Shaping a minibinder against the RecA-dependent nuclease Ref

A phenylalanine in a loop marks the binding site on our target, the recombination enhancement RecA-dependent nuclease, Ref. Around it lie tryptophans, prolines and charged side chains. Every structure here is computed, and every verdict on binding comes from a prediction of the interface, not a measurement.

The target sequence: MRRPTHNEYGIQLDRNGYAPSIMPIDGFKCYKCQQWKPTERHEIFFGSGSKYNGRRDKSKQYGLWVPLCADCHRNAPDAVHNCAATRLWLEQDGQRHAMAYYHWTVADFRSRFYKNYLDITED

The starting minibinder, of 76 residues: QEPSDEELMRRVEEIEAAGKNDFEARAEAYQFIKRITDPARRAELLRALLRAVEAGPQTDGSDNAKQSFERELRAQ

Predicted complex (target, then binder):
């Protein structure tokens, strides 16, 4: 199957499937620790298995990614990949921004990412 | 004393002439550019940095730098 070149809102995707991030980022800073450090791109909504089919790609396509330094991404005990509380914090932050930016309801978000991370209900 | 725009531009040009394209070089150049007060000079240098990033190896680091440069250009 061919890779899409644009998301459903007509925003161009880069060679790796990323839209520009909608998150309040600086590409020279880690989103978590705020230090000027080399960063990697972290897809906020990741996971595997049929329950989460394609949501990492959707996270890229909707610009739901942030730069993280290696320590905050993978290496530290409180890194997003090592700490459920850190991961949840970022998933909640990502859902809030996605809903505001795209004018999504909780239902719209859940249809794309298969879970609601916020303590709010659908209209 | 705050550096003049001319001094800030000279510092960026020195970084570019050194031929470095790593994180430290990009971050230093970006920090100098953000202090330039003349928007036309700032935009000229941001476009030069974008060309350098696009000409080099494509990594997460270069993609992140590109997004910062593009956002700064749009903010003007």
């Amino acid at each position: 199957m061919r890779r899409p070149t644009h998301n459903e809102y007509g925003i161009q995707l880069d060679r790796n499937g990323y839209a520009p991030s909608i998150m309040p980022i600086d590409g020279f800073k880690c989103y978590k620790c705020q230090q000027w450090k080399p960063t990697e791109r972290h897809e906020i909504f990741f996971g595997s298995g049929s329950k989460y089919n394609g949501r990492r790609d959707k996270s890229k396509q909707y610009g739901l990614w942030v730069p993280l330094c290696a320590d905050c991404h993978r290496n530290a005990p409180d890194a997003v990949h090592n700490c459920a509380a850190t991961r949840l914090w970022l998933e909640q932050d990502g859902q809030r921004h996605a809903m505001a930016y795209y004018h999504w309801t909780v239902a719209d978000f859940r249809s794309r990412f298969y879970k609601n991370y916020l303590d709010i209900t659908e209209d | 004393q705050e550096p003049s725009d001319e001094e800030l531009m000279r510092r960026v040009e020195e970084i570019e002439a050194a031929g470095k394209n790593d994180f430290e070089a990009r971050a230093e150049a970006y920090q100098f550019i953000k202090r330039i007060t003349d928007p036309a000079r700032r935009a000229e240098l941001l476009r030069a940095l974008l060309r350098a990033v696009e000409a080099g190896p494509q990594t997460d680091g270069s993609d992140n730098a590109k997004q910062s440069f593009e956002r700064e250009l749009r903010a003007q």

That phenylalanine is target F28. The binder's helix 2 lies against it and target W36, while helix 4 reaches from it to target S21 and R41. Each round mutates the baseline, the best design so far.

Round 1 tests S68→A, and predicted binding is weaker than the baseline's. The helix 4 serine hydrogen-bonds to target D26 and the backbone of target G27. Alanine still touches target F28 but lacks the hydroxyl for those bonds, which probably explains the loss. Serine stays.

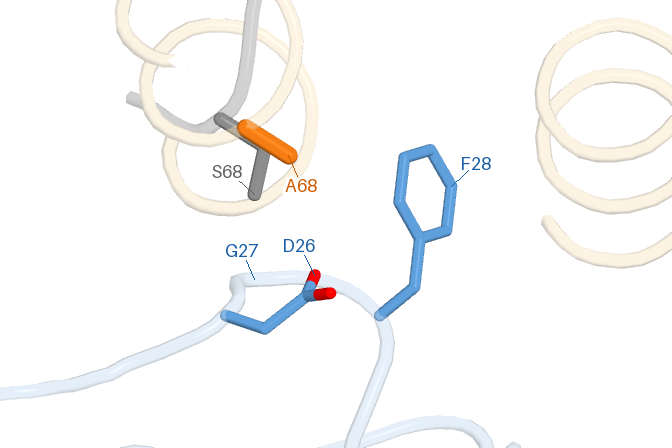
S68→A beside target D26, G27 and F28, with the old side chain gray, the new one orange and target residues blue. The close-ups each come from a single predicted structure, whose polar contacts are dashed; some don't hold up in repeat predictions, and the text doesn't count them.

In round 2, the F23→N, Q67→R variant is modelled to bind far less tightly. Binder F23 normally rests against target F28, W36, K37 and P38, while binder Q67 meets target P20 and W65 and bonds to the backbone of target S21. The variant cannot be placed reliably, so contacts cannot apportion the blame. Neither mutation is kept.

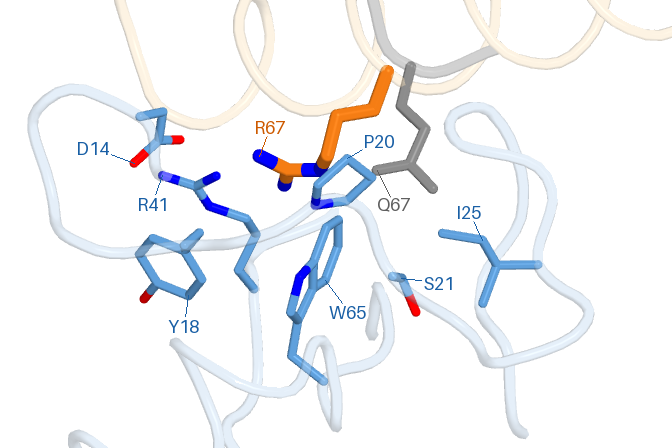
Q67→R, with the variant laid onto the earlier pose, near target P20, S21 and W65.

Round 3 pairs S68→H with R71→S, and the variant is predicted to be the weaker binder. Histidine leans on target I25, D26 and G27 without serine's hydrogen bonds, and shortening binder R71 removes its bonds to the backbone of target S21 and I25. A new salt bridge from binder K34 to target D26 apparently cannot compensate. The baseline stands.

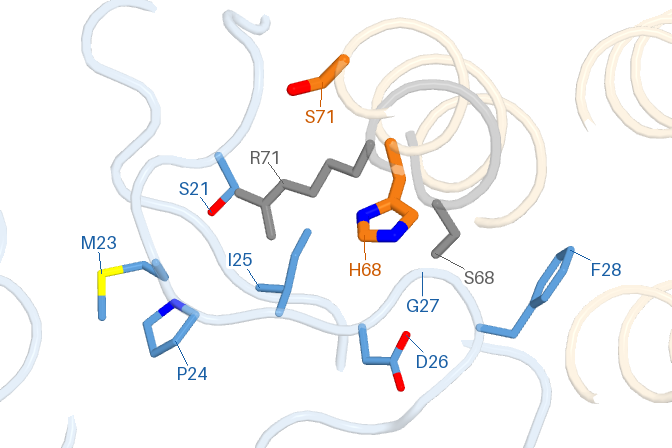
S68→H and R71→S among target S21, I25, D26 and G27.

In round 4, D63→W is expected to weaken binding. This helix 4 aspartate forms salt bridges with target R15 and R41, despite sitting near the like charge of target D14. Tryptophan lies against target D14 and R41, but its neutral ring probably suits the arginines less well. Aspartate stays.

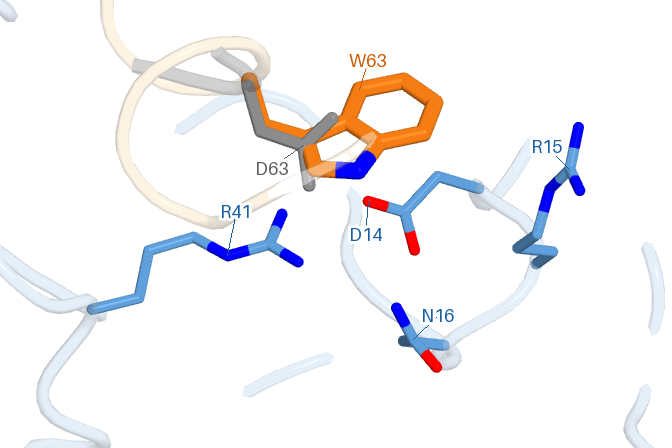
D63→W beside target D14, R15, N16 and R41.

In round 5, Q31→K with F69→L favors binding in the prediction. Position 31, on helix 2, still touches target W36, and position 69, on helix 4, still touches target F28. Elsewhere, binder G61 gains a backbone-to-backbone hydrogen bond with target T39, while binder S68 loses its bond to target D26. The interface may have settled differently, though neither mutation can be credited alone. Both enter the baseline.

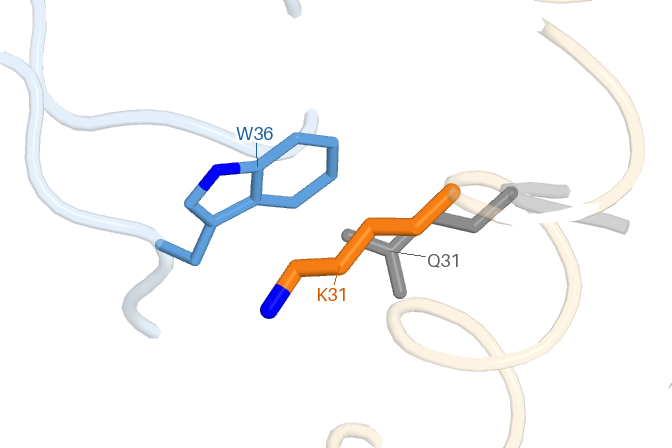
Q31→K beside target W36.

Round 6 examines D60→S with D63→V, and computed binding is weaker than the new baseline's. Serine keeps the bond from position 60 to the backbone of target R41, but loses the salt bridge to that arginine and the contact with target E40. Valine merely grazes target R41. Removing negative charge opposite the arginines is the likely cost, and both aspartates stay.

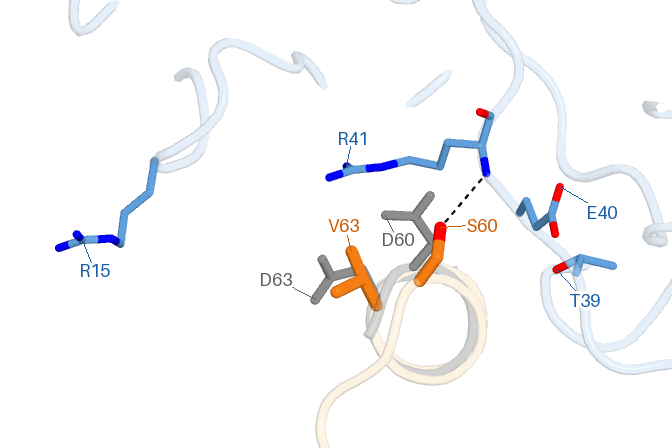
D60→S and D63→V near target R15, T39, E40 and R41.

In round 7, the complex carrying Y30→H is predicted to be much less tight. The helix 2 tyrosine spans target F28 and W36, whereas histidine reaches only the former. Binder F23 also loses touch with target W36. A smaller, more polar ring seems to cover this aromatic patch poorly, so tyrosine remains.

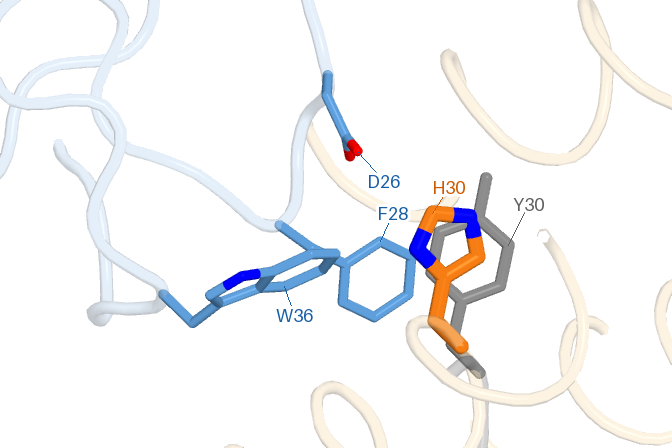
Y30→H beside target D26, F28 and W36.

Round 8 tries F23→M, which is predicted to make a far weaker binder. Phenylalanine, on helix 2, contacts target F28, W36, K37 and P38, and methionine retains only the proline. Both side chains are hydrophobic, so the broad, rigid ring is probably what matters. The mutation is dropped.

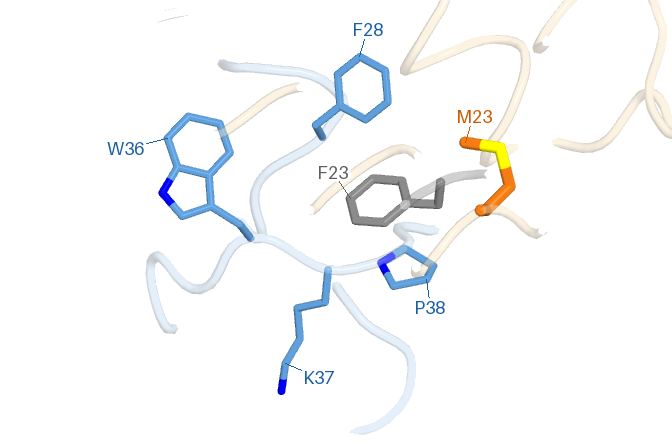
F23→M among target F28, W36, K37 and P38.

In round 9, K31→Q with S68→F is expected to weaken binding greatly. Position 31 touches target W36 either way. Phenylalanine at 68 presses against target D26, G27 and F28 but gives up the hydrogen bond to the glycine's backbone. Alanine and histidine also lose that bond, making position 68 the likelier culprit. Neither change is adopted.

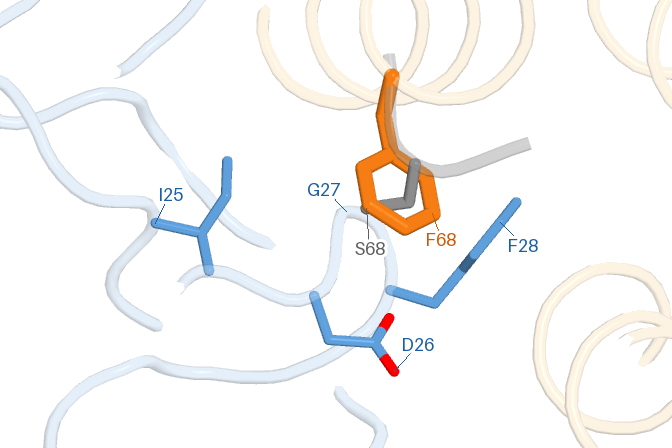
S68→F beside target I25, D26, G27 and F28.

In round 10, D63→E has a roughly neutral influence on predicted binding. Glutamate remains near target D14 but loses the salt bridges to target R15 and R41. Set beside the tryptophan result, this suggests that negative charge here matters more than exact pairing. The baseline keeps aspartate.

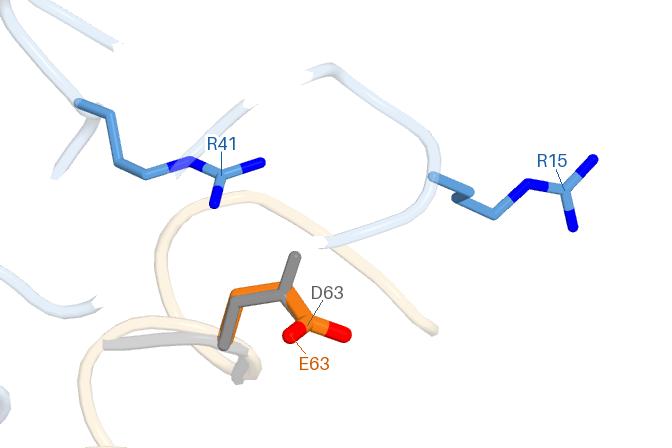
D63→E near target R15 and R41.

Round 11 combines R26→L and K31→M, and modelled binding falls far below the baseline's. Before and after, position 26 only brushes target F28 and position 31 rests on target W36. Helix 2 loses positive charge, but the contacts do not explain the result. Both mutations are discarded.

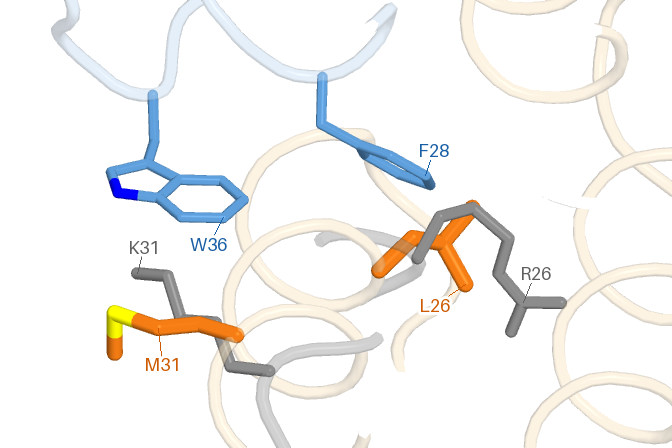
R26→L and K31→M beside target F28 and W36.

In round 12, the N64→A variant is computed to bind more tightly. The helix 4 asparagine touches target G27, W65 and P67 and hydrogen-bonds to target T39. Alanine keeps only target G27 and W65. Perhaps a small side chain fits more easily, or asparagine's bond fails to repay the cost of stripping water from its amide. Alanine joins the baseline.

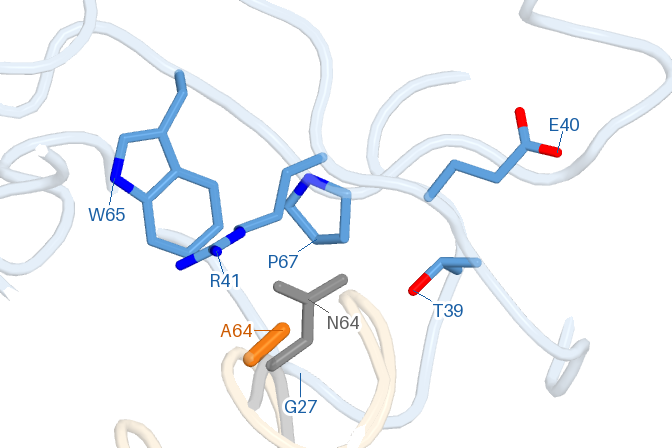
N64→A among target G27, T39, W65 and P67.

Round 13 pairs K31→Q with A65→E, and this variant is predicted to be the stronger binder. Position 31 stays against target W36, and position 65, on helix 4, against target F28. These unchanged contacts neither explain the gain nor single out a mutation. Both are carried forward, returning position 31 to its starting residue.

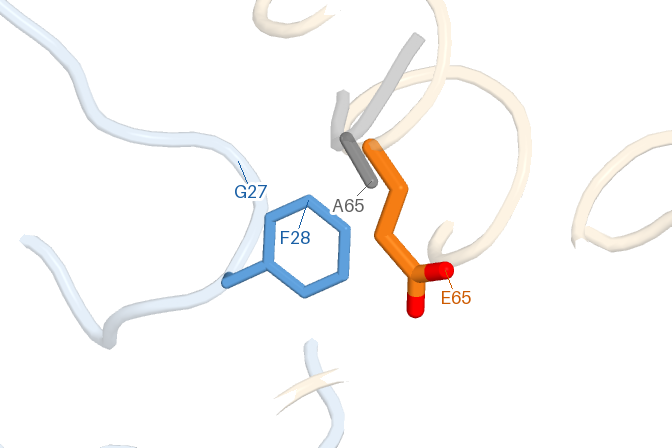
A65→E beside target G27 and F28.

In round 14, V53→F with D60→Q is expected to weaken binding sharply. Phenylalanine reaches target F28 from helix 3, where valine makes no lasting contact. Glutamine still touches target E40 but loses the salt bridge and backbone hydrogen bond to target R41. That loss is a plausible cause, though the new ring may also intrude. The baseline is unchanged.

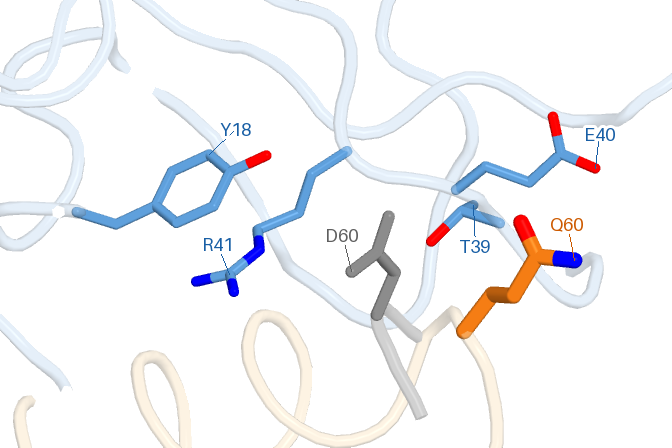
D60→Q near target Y18, T39, E40 and R41.

In round 15, K34→E with A64→F strongly disfavors predicted binding. In the baseline, binder K34 pairs with target D26, and binder A64 sits against target G27 and W65. No dependable pose emerges for the variant, so charge repulsion at 34 and crowding at 64 remain conjectures. Neither change is kept.

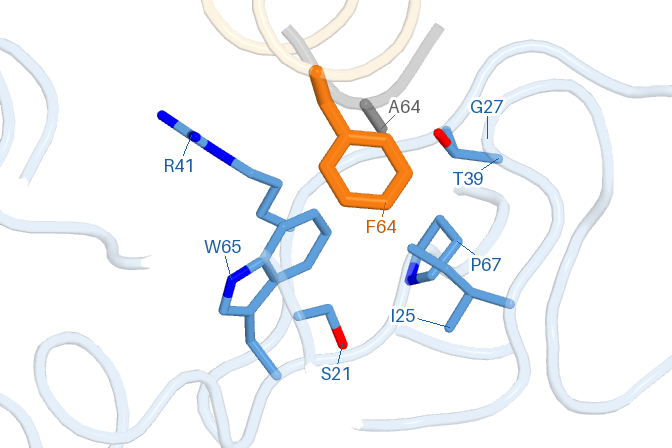
A64→F, with the variant laid onto the earlier pose, near target G27, T39, R41 and W65.

Round 16 tests A27→Q with E65→A, and predicted binding is far weaker than the baseline's. Position 27, on helix 2, still meets target W36, and position 65 still meets target F28. Glutamine may crowd the tryptophan, or losing glutamate may undo an earlier gain, but the contacts cannot decide. Both mutations are dropped.

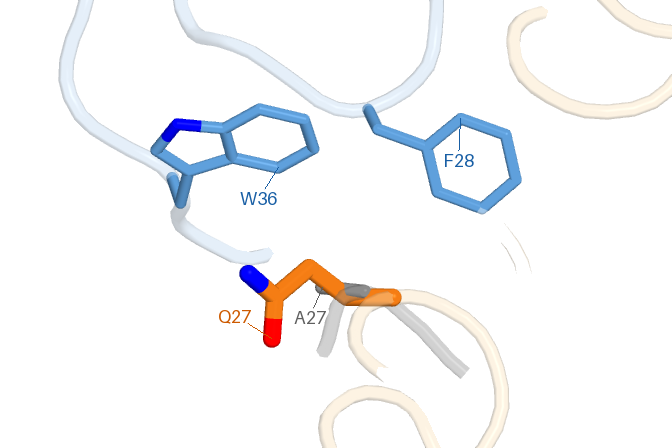
A27→Q beside target F28 and W36.

The best design overall comes from round 13. It differs from the start by N64→A, A65→E and F69→L, and is predicted to bind far better, with a confidently modelled interface.

Its sequence: QEPSDEELMRRVEEIEAAGKNDFEARAEAYQFIKRITDPARRAELLRALLRAVEAGPQTDGSDAEKQSLERELRAQ

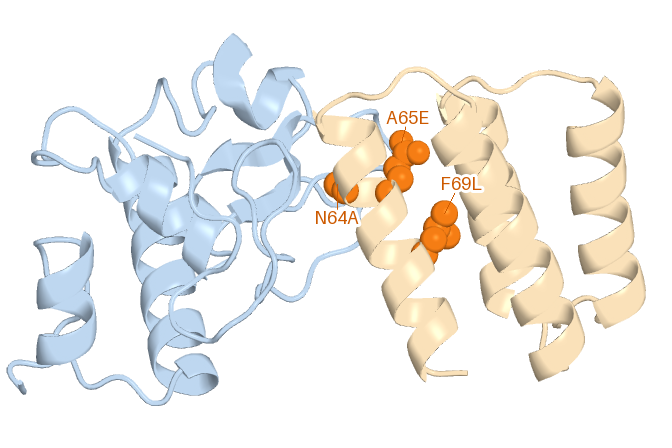
The final complex, with the target pale blue, the binder pale orange and side chains that differ from the start as orange spheres.

Against this target, the predictions favor large aromatic side chains, binder F23 and Y30, over target F28 and W36. They favor aspartate at binder position 60 to engage the side chain and backbone of target R41, either acidic residue at 63, and serine at 68 to bond with the backbone of target G27. At binder position 64, alanine is preferred to asparagine. Binder A27, K34, E65, Q67 and L69 also line the favored interface, though their evidence comes only from paired mutations.

The predictions argue against shrinking or replacing the rings at binder positions 23 and 30, neutralizing the acids facing target R41, or trading the hydroxyl at binder position 68 for bulk. More tentatively, they also disfavor larger side chains at binder positions 27 and 64, and a negative charge opposite target D26.